# Side-chain replacements in a minibinder for a molybdopterin dinucleotide-binding domain

The site on this molybdopterin dinucleotide-binding domain-containing protein from Archaeoglobales mixes hydrophobic side chains with charged and polar groups, spread over helices and loops. A 66-residue minibinder has to cover the former without burying the latter unpaired. Every structure and outcome here is a computed view of the interface, and none comes from a measurement.

Target sequence: MKFGKFIKRVTIEVIVARNSHQGEAAENKFSDEFLQNSAVLYLHPDYAKEMGFKEGDVVELESDEKTIRVKVAYSDTAPEKGGLMPNSIFSNYFVEGNMKKFEAAISPSTGDVTKVEEILLSDTK

Starting binder: DELDEEDEREIRIVAELLLRFGRNNGLPINDRIFRLFYYSFDYDDPDDFEEFKRRVIRKIEELRSQ

Predicted structure:
């Protein structure tokens, strides 16, 4: 029996949605609320169901020894076998420059969504 | 110029955010921080990153002197 190991941790490809702020007024794009609400992972509903994640669940994403916690949201435009993140300080924590994707291990979390301050202060120590 | 006006607004917003988070929390103003903001606002040309950084630093200095 192999229950638990596949539920614990799955590696997925996450696409970073460039131009995710198109159409928003500049004041809205840069508000504290908008910055914090970008801590989100969009999953296609069928794929999320396959992995056992529901809308509103908090998951951990780990890549290159960096870890954040984000909220799951459903999107029909997300990859069938991957995830989609808005372009934000959360996605750019994992990618450099104009890269459009990264691989991450996804797993369930009971913690709160990672705050903007955690990303900004991560290397001050 | 229209591009200059949009860039100035974004530069000011980043400068204000960095002043709020950085000075009181000990956040260093460095390339990692500038990259997080530069690329998160849909900028994508690495050749423009150094200009963005210089303009943000200059704006921070202006805001500190007020």
């Amino acid at each position: 029996m192999k229950f638990g190991k596949f539920i614990k941790r799955v590696t997925i490809e996450v696409i970073v949605a460039r131009n995710s702020h198109q159409g928003e007024a500049a004041e809205n794009k840069f508000s504290d609320e908008f910055l914090q609400n970008s801590a989100v992972l969009y999953l296609h509903p069928d794929y999320a169901k396959e992995m056992g994640f529901k809308e509103g669940d908090v998951v951990e994403l780990e890549s290159d020894e960096k870890t954040i916690r984000v909220k799951v949201a459903y999107s029909d435009t997300a990859p069938e076998k991957g995830g989609l993140m808005p372009n934000s300080i959360f996605s750019n924590y994992f990618v450099e420059g104009n890269m459009k994707k990264f691989e991450a291990a996804i797993s369930p979390s009971t913690g709160d969504v990672t705050k903007v301050e955690e990303i900004l202060l991560s290397d001050t120590k | 110029d229209e591009l200059d006006e949009e860039d100035e607004r974004e530069i000011r917003i980043v400068a204000e955010l960095l002043l709020r988070f950085g000075r009181n929390n000990g956040l260093p103003i460095n390339d990692r921080i500038f990259r997080l903001f530069y690329y998160s606002f849909d900028y994508d040309d690495p050749d423009d990153f150094e200009e963005f950084k210089r303009r943000v630093i200059r704006k921070i200095e202006e805001l500190r002197s007020q």

Each trial modifies the incumbent, the best binder so far, and is compared with it.

## Trial 1: leucine in place of Phe21, glutamate in place of Pro28

Phe21, in the binder's first helix, rests on target Val116, Glu117 and Leu120, while loop residue Pro28 meets target Thr124. Predicted binding for this variant is about level with the incumbent, which stays. Leu21 keeps Glu117 and Leu120, and Glu28 finds no steady partner, suggesting that the Val116 and Thr124 contacts are dispensable.

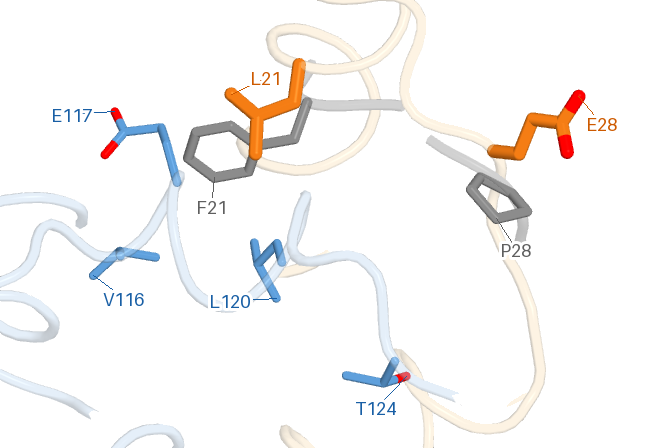
Leucine in place of Phe21 and glutamate in place of Pro28, with old side chains gray, new ones orange, and target Val116, Glu117, Leu120 and Thr124 blue. In every panel, a dashed line is a polar contact in that particular model; the text counts only contacts that most of the models share.

## Trial 2: valine in place of Ile33

Ile33, in the second helix, lies against target Leu120. Carrying valine, the modelled complex appears about as stable as the incumbent, which is retained. Val33 still reaches Leu120, so the shorter branch probably suffices, although binder Leu27 leaves target Leu120 and Leu121.

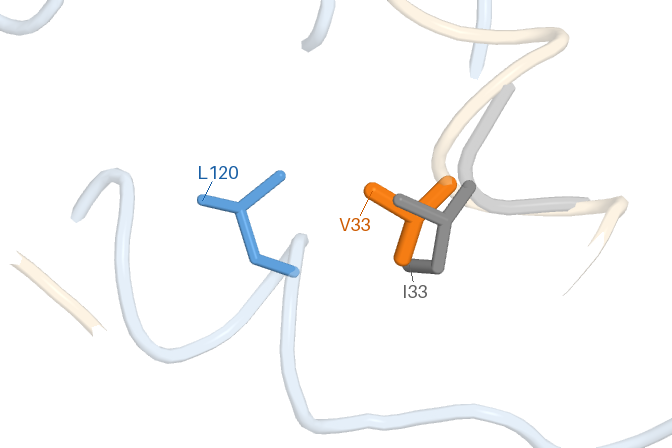
Valine in place of Ile33, with target Leu120.

## Trial 3: histidine in place of Arg32, asparagine in place of Leu36

In the second helix, Arg32 forms a salt bridge with target Asp123 and hydrogen bonds to Ser122 and the Ile119 backbone. Leu36 touches target Asn92. The computed verdict is reduced binding. His32 hydrogen-bonds only to Asp123, and Asn36 bonds to the target's Ile89 backbone. Losing arginine's reach and charge may be the cost, but the replacements are not separated.

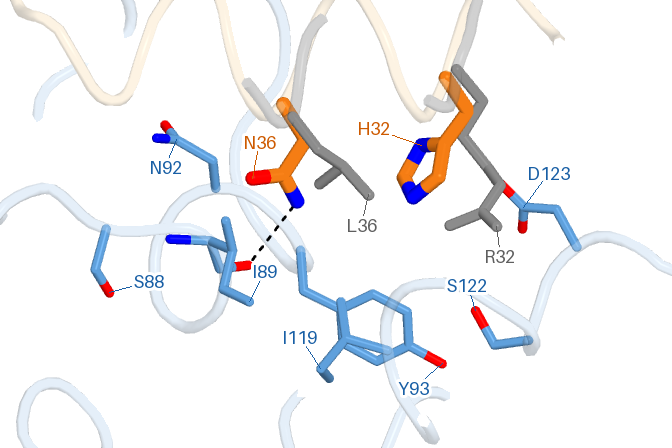
Histidine in place of Arg32 and asparagine in place of Leu36, with target Ile89, Asn92, Ile119, Ser122 and Asp123.

## Trial 4: histidine in place of Arg32, isoleucine in place of Asp42

Arg32 holds target Asp123, and loop residue Asp42 hydrogen-bonds to target Asn87 and the Asn19 backbone. The predicted result is a loss relative to the incumbent. The variant has no reliable placement, so its contacts cannot be read. Removing polar anchors at both ends of the second helix is a plausible cause.

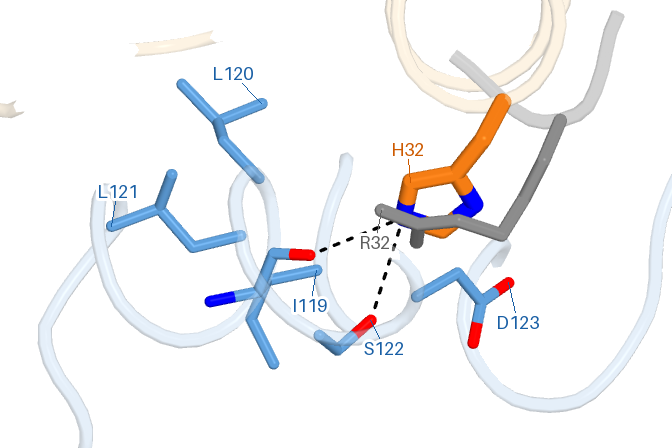
Histidine in place of Arg32, with target Ile119, Ser122 and Asp123.

## Trial 5: phenylalanine in place of Ile13

Ile13, in the first helix, touches only target Phe30. With phenylalanine, the modelled complex appears far more stable, and this variant becomes the incumbent. Phe13 spans target Phe30, Ser31 and Leu35, and binder Arg9 also settles against Phe30. The broad ring probably covers a hydrophobic patch that isoleucine leaves partly open.

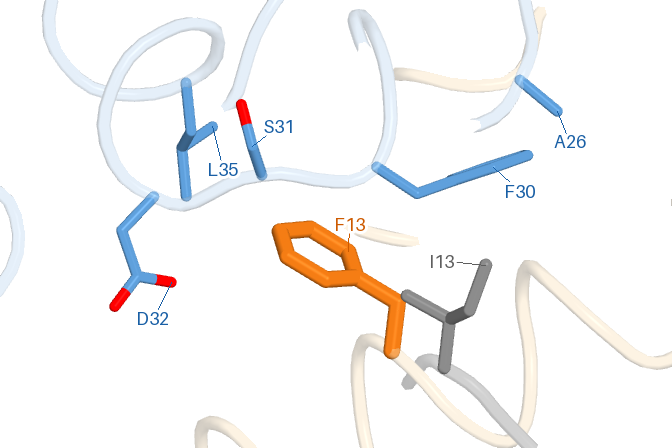
Phenylalanine in place of Ile13, with target Phe30, Ser31 and Leu35.

## Trial 6: valine in place of Arg23, arginine in place of Ile29

Neither Arg23 in the first helix nor Ile29 in the following loop has a steady target partner. The predicted verdict is weaker binding. Val23 grazes target Leu120, Arg29 finds no partner, and binder Phe21 and Asn25 lose target Leu121. The effect seems indirect and cannot be assigned to either replacement.

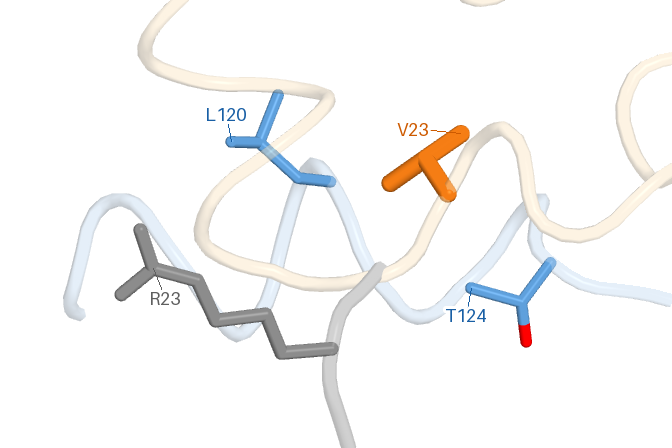
Valine in place of Arg23, with target Leu120 and Thr124 and the old binder laid onto the new pose.

## Trial 7: valine in place of Arg23, glycine in place of Asp42

Arg23 makes no lasting contact, whereas Asp42 hydrogen-bonds to target Arg18, Asn19 and Asn87. Computed binding falls below the incumbent's. Val23 remains unengaged and Gly42 only brushes Asn87. The missing hydrogen bonds are a likely reason, though valine may contribute.

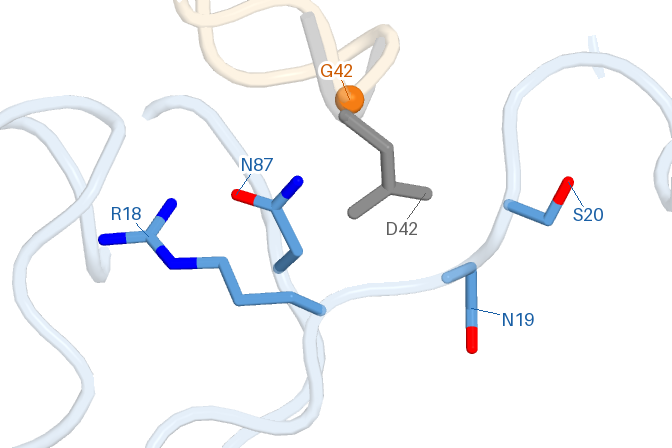
Glycine in place of Asp42, with target Arg18, Asn19 and Asn87.

## Trial 8: leucine in place of Glu6, lysine in place of Leu36

Glu6, in the binder's opening loop, forms a salt bridge with target Lys29 and touches Phe30. Leu36 lies on target Ile89 and Asn92. Carrying both replacements, the complex is predicted to be more stable, and it becomes the incumbent.

Leu6 has no steady partner. Lys36 keeps the old contacts, extends to target Tyr93 and Ile119, and forms a salt bridge with Asp123. Lysine plausibly suits this spot because its hydrocarbon stem can cover nonpolar surface while its tip reaches the acid, but this trial cannot divide the credit.

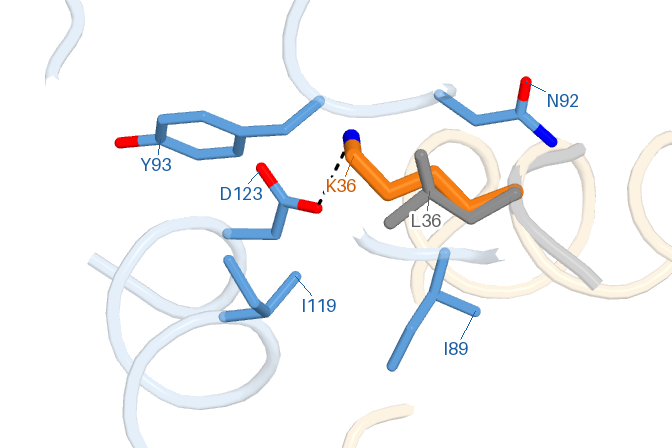
Lysine in place of Leu36, with target Ile89, Asn92, Tyr93, Ile119 and Asp123.

## Trial 9: tryptophan in place of Leu17

Leu17, in the first helix, lightly touches target Asp32, Leu35 and Leu120. The verdict is sharply reduced predicted binding. Trp17 hydrogen-bonds to Asp32 and presses on target Leu35, Val116, Glu117 and Leu120, but binder Leu18 and Phe21 lose Leu120. The bulky ring seems to gain its contacts by displacing its neighbors.

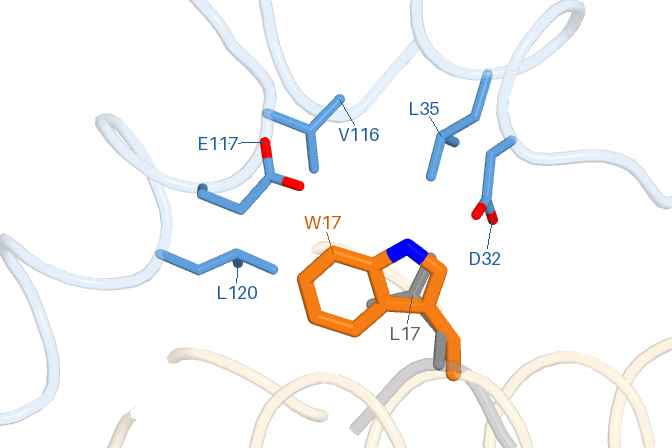
Tryptophan in place of Leu17, with target Asp32, Leu35, Val116, Glu117 and Leu120.

## Trial 10: alanine in place of Leu17, tyrosine in place of Phe41

Leu17 makes the light contacts just described, and Phe41, in the second helix, skims target Asn19. The computed result is a large loss against the incumbent. The binder shifts, Ala17 has no steady contact, Tyr41 grazes target His21 and Phe30, and binder Leu18 again loses target Leu120. Leucine may be a well-sized spacer at position 17, though tyrosine could also drive the shift.

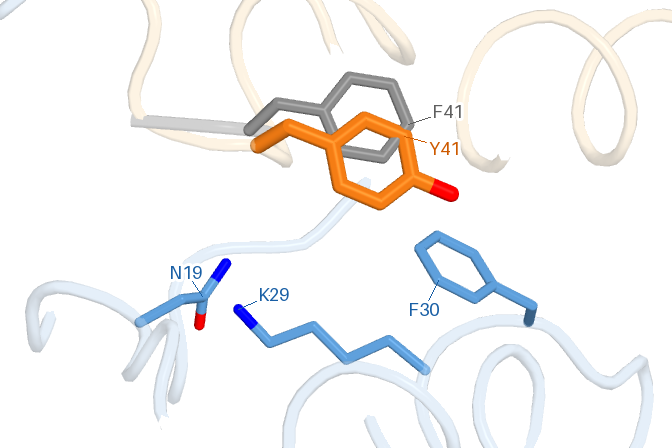
Tyrosine in place of Phe41, with target Asn19, Lys29 and Phe30.

## Trial 11: arginine in place of Ile29

Loop residue Ile29 has no steady contact with the target. With arginine as the only replacement, the modelled complex appears far less stable, and no dependable pose emerges. Contacts do not explain this. Isoleucine may support the binder's own loop, which would also fit trial 6.

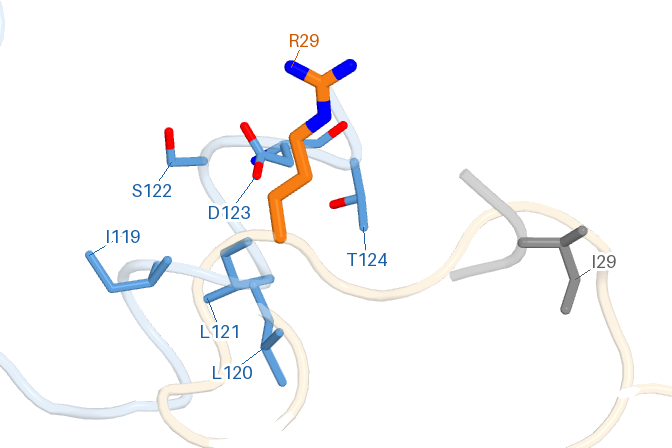
Arginine in place of Ile29, laid onto the earlier design's pose, with target residues Ile119 through Thr124.

## Trial 12: valine in place of Ile33, glutamate in place of Asp44

Ile33 now rests on target Leu120 and Asp123, and loop residue Asp44 just reaches target Asn98. The predicted verdict is essentially unchanged binding, so the incumbent stays. Val33 keeps both partners, and the longer Glu44 forms a salt bridge with target Arg18. That pairing brings no evident gain, perhaps because water competes for it.

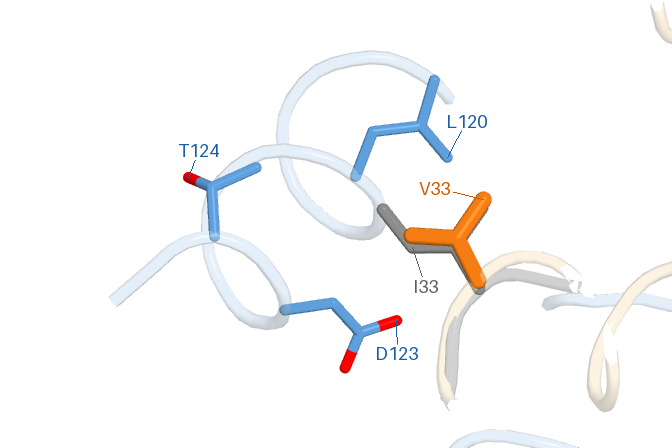
Valine in place of Ile33, with target Leu120, Asp123 and Thr124.

## Trial 13: glutamate in place of Leu6

Leu6 lacks a steady partner, and this replacement restores the starting residue while keeping Lys36. The result is a predicted loss relative to the incumbent. Glu6 regains target Lys29 and Phe30, while binder Ser40 loses a backbone hydrogen bond to target Asn19. Leucine therefore seems to contribute to the gain in trial 8, although its own contacts do not show why.

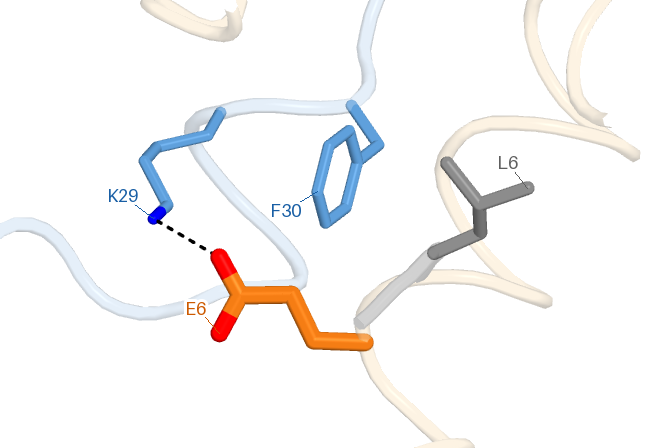
Glutamate in place of Leu6, with target Lys29 and Phe30 and the old binder laid onto the new pose.

## Trial 14: glycine in place of Asp42

Asp42 lies against target Arg18 and Asn19, hydrogen-bonding to Asn87 and the Asn19 backbone. Carrying glycine alone, the computed complex appears less stable than the incumbent. Gly42 makes only glancing contact with target Asn19, His21 and Asn87. The carboxylate probably ties these target segments to the binder, and glycine may also loosen the binder's loop.

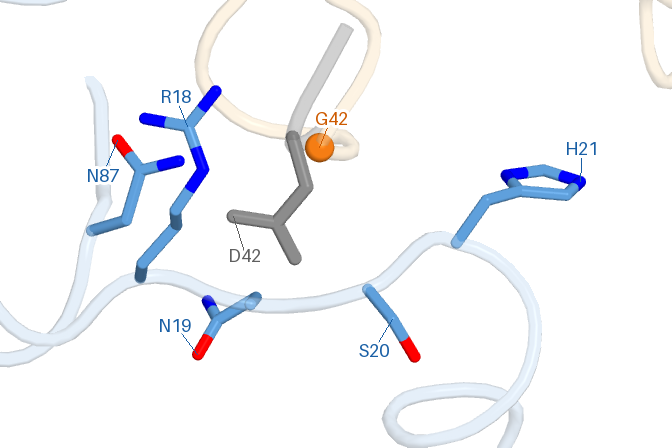
Glycine in place of Asp42, with target Arg18, Asn19, His21 and Asn87.

## Trial 15: glycine in place of Asp42, glutamate in place of Asp44

Asp42 bridges target Asn19 and Asn87, while Asp44 skims target Asn98. The modelled verdict is reduced binding. Glu44 pairs with target Arg18 and leans on Asn98, but Gly42 forms no hydrogen bonds. A nearby acid apparently cannot substitute for one placed at position 42.

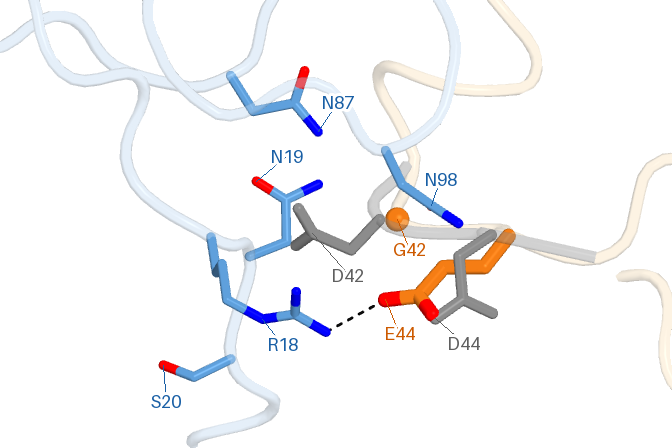
Glycine in place of Asp42 and glutamate in place of Asp44, with target Arg18, Asn19, Asn87 and Asn98.

## Trial 16: leucine in place of Phe13

Phe13 covers target Phe30, Ser31 and Leu35. Predicted binding for the leucine variant falls far below the incumbent's. Leu13 keeps Phe30 and Ser31 but, like the original isoleucine, misses Leu35. Hydrophobicity alone seems insufficient here without the ring's reach.

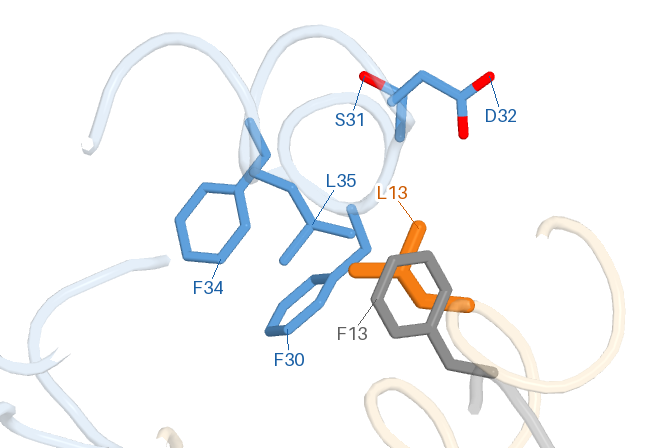
Leucine in place of Phe13, with target Phe30, Ser31 and Leu35.

## What the target asks of a binder

The best design is the incumbent from trial 8, carrying Leu6, Phe13 and Lys36. Its interface is modelled with confidence, and its predicted binding is far better than the starting binder's.

Final binder: DELDELDEREIRFVAELLLRFGRNNGLPINDRIFRKFYYSFDYDDPDDFEEFKRRVIRKIEELRSQ

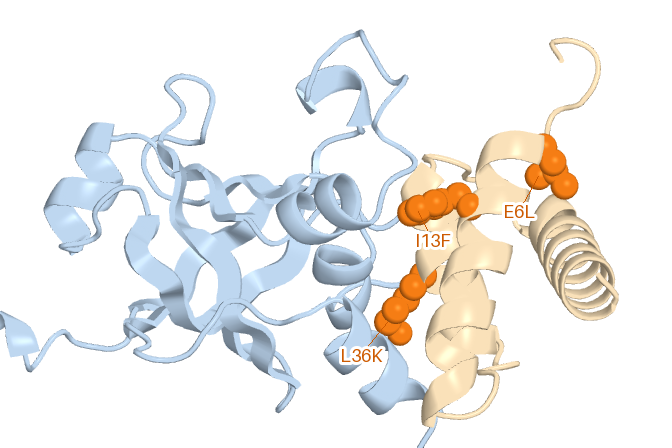
The final complex, with the target pale blue, the binder pale orange, and side chains that differ from the start as orange spheres.

The predictions favor phenylalanine at binder position 13, spanning target Phe30 and Leu35, and aspartate at 42, bonded to target Asn19 and Asn87. Binder Leu18, Phe21, Ile33 and Phe37 give hydrophobic cover to target Leu120, with valine tolerated at 33 and leucine apparently tolerated at 21. Long basic side chains at 32 and 36 appear to suit the surface around target Asp123, though neither is tested alone. Leucine is preferred at 6 and 17, and isoleucine at 29, despite little direct contact.

The predictions argue against isoleucine or leucine at 13, tryptophan at 17, arginine at 29 and glycine at 42. They also caution against counting on an added salt bridge, since those from binder positions 6 and 44 bring no computed gain.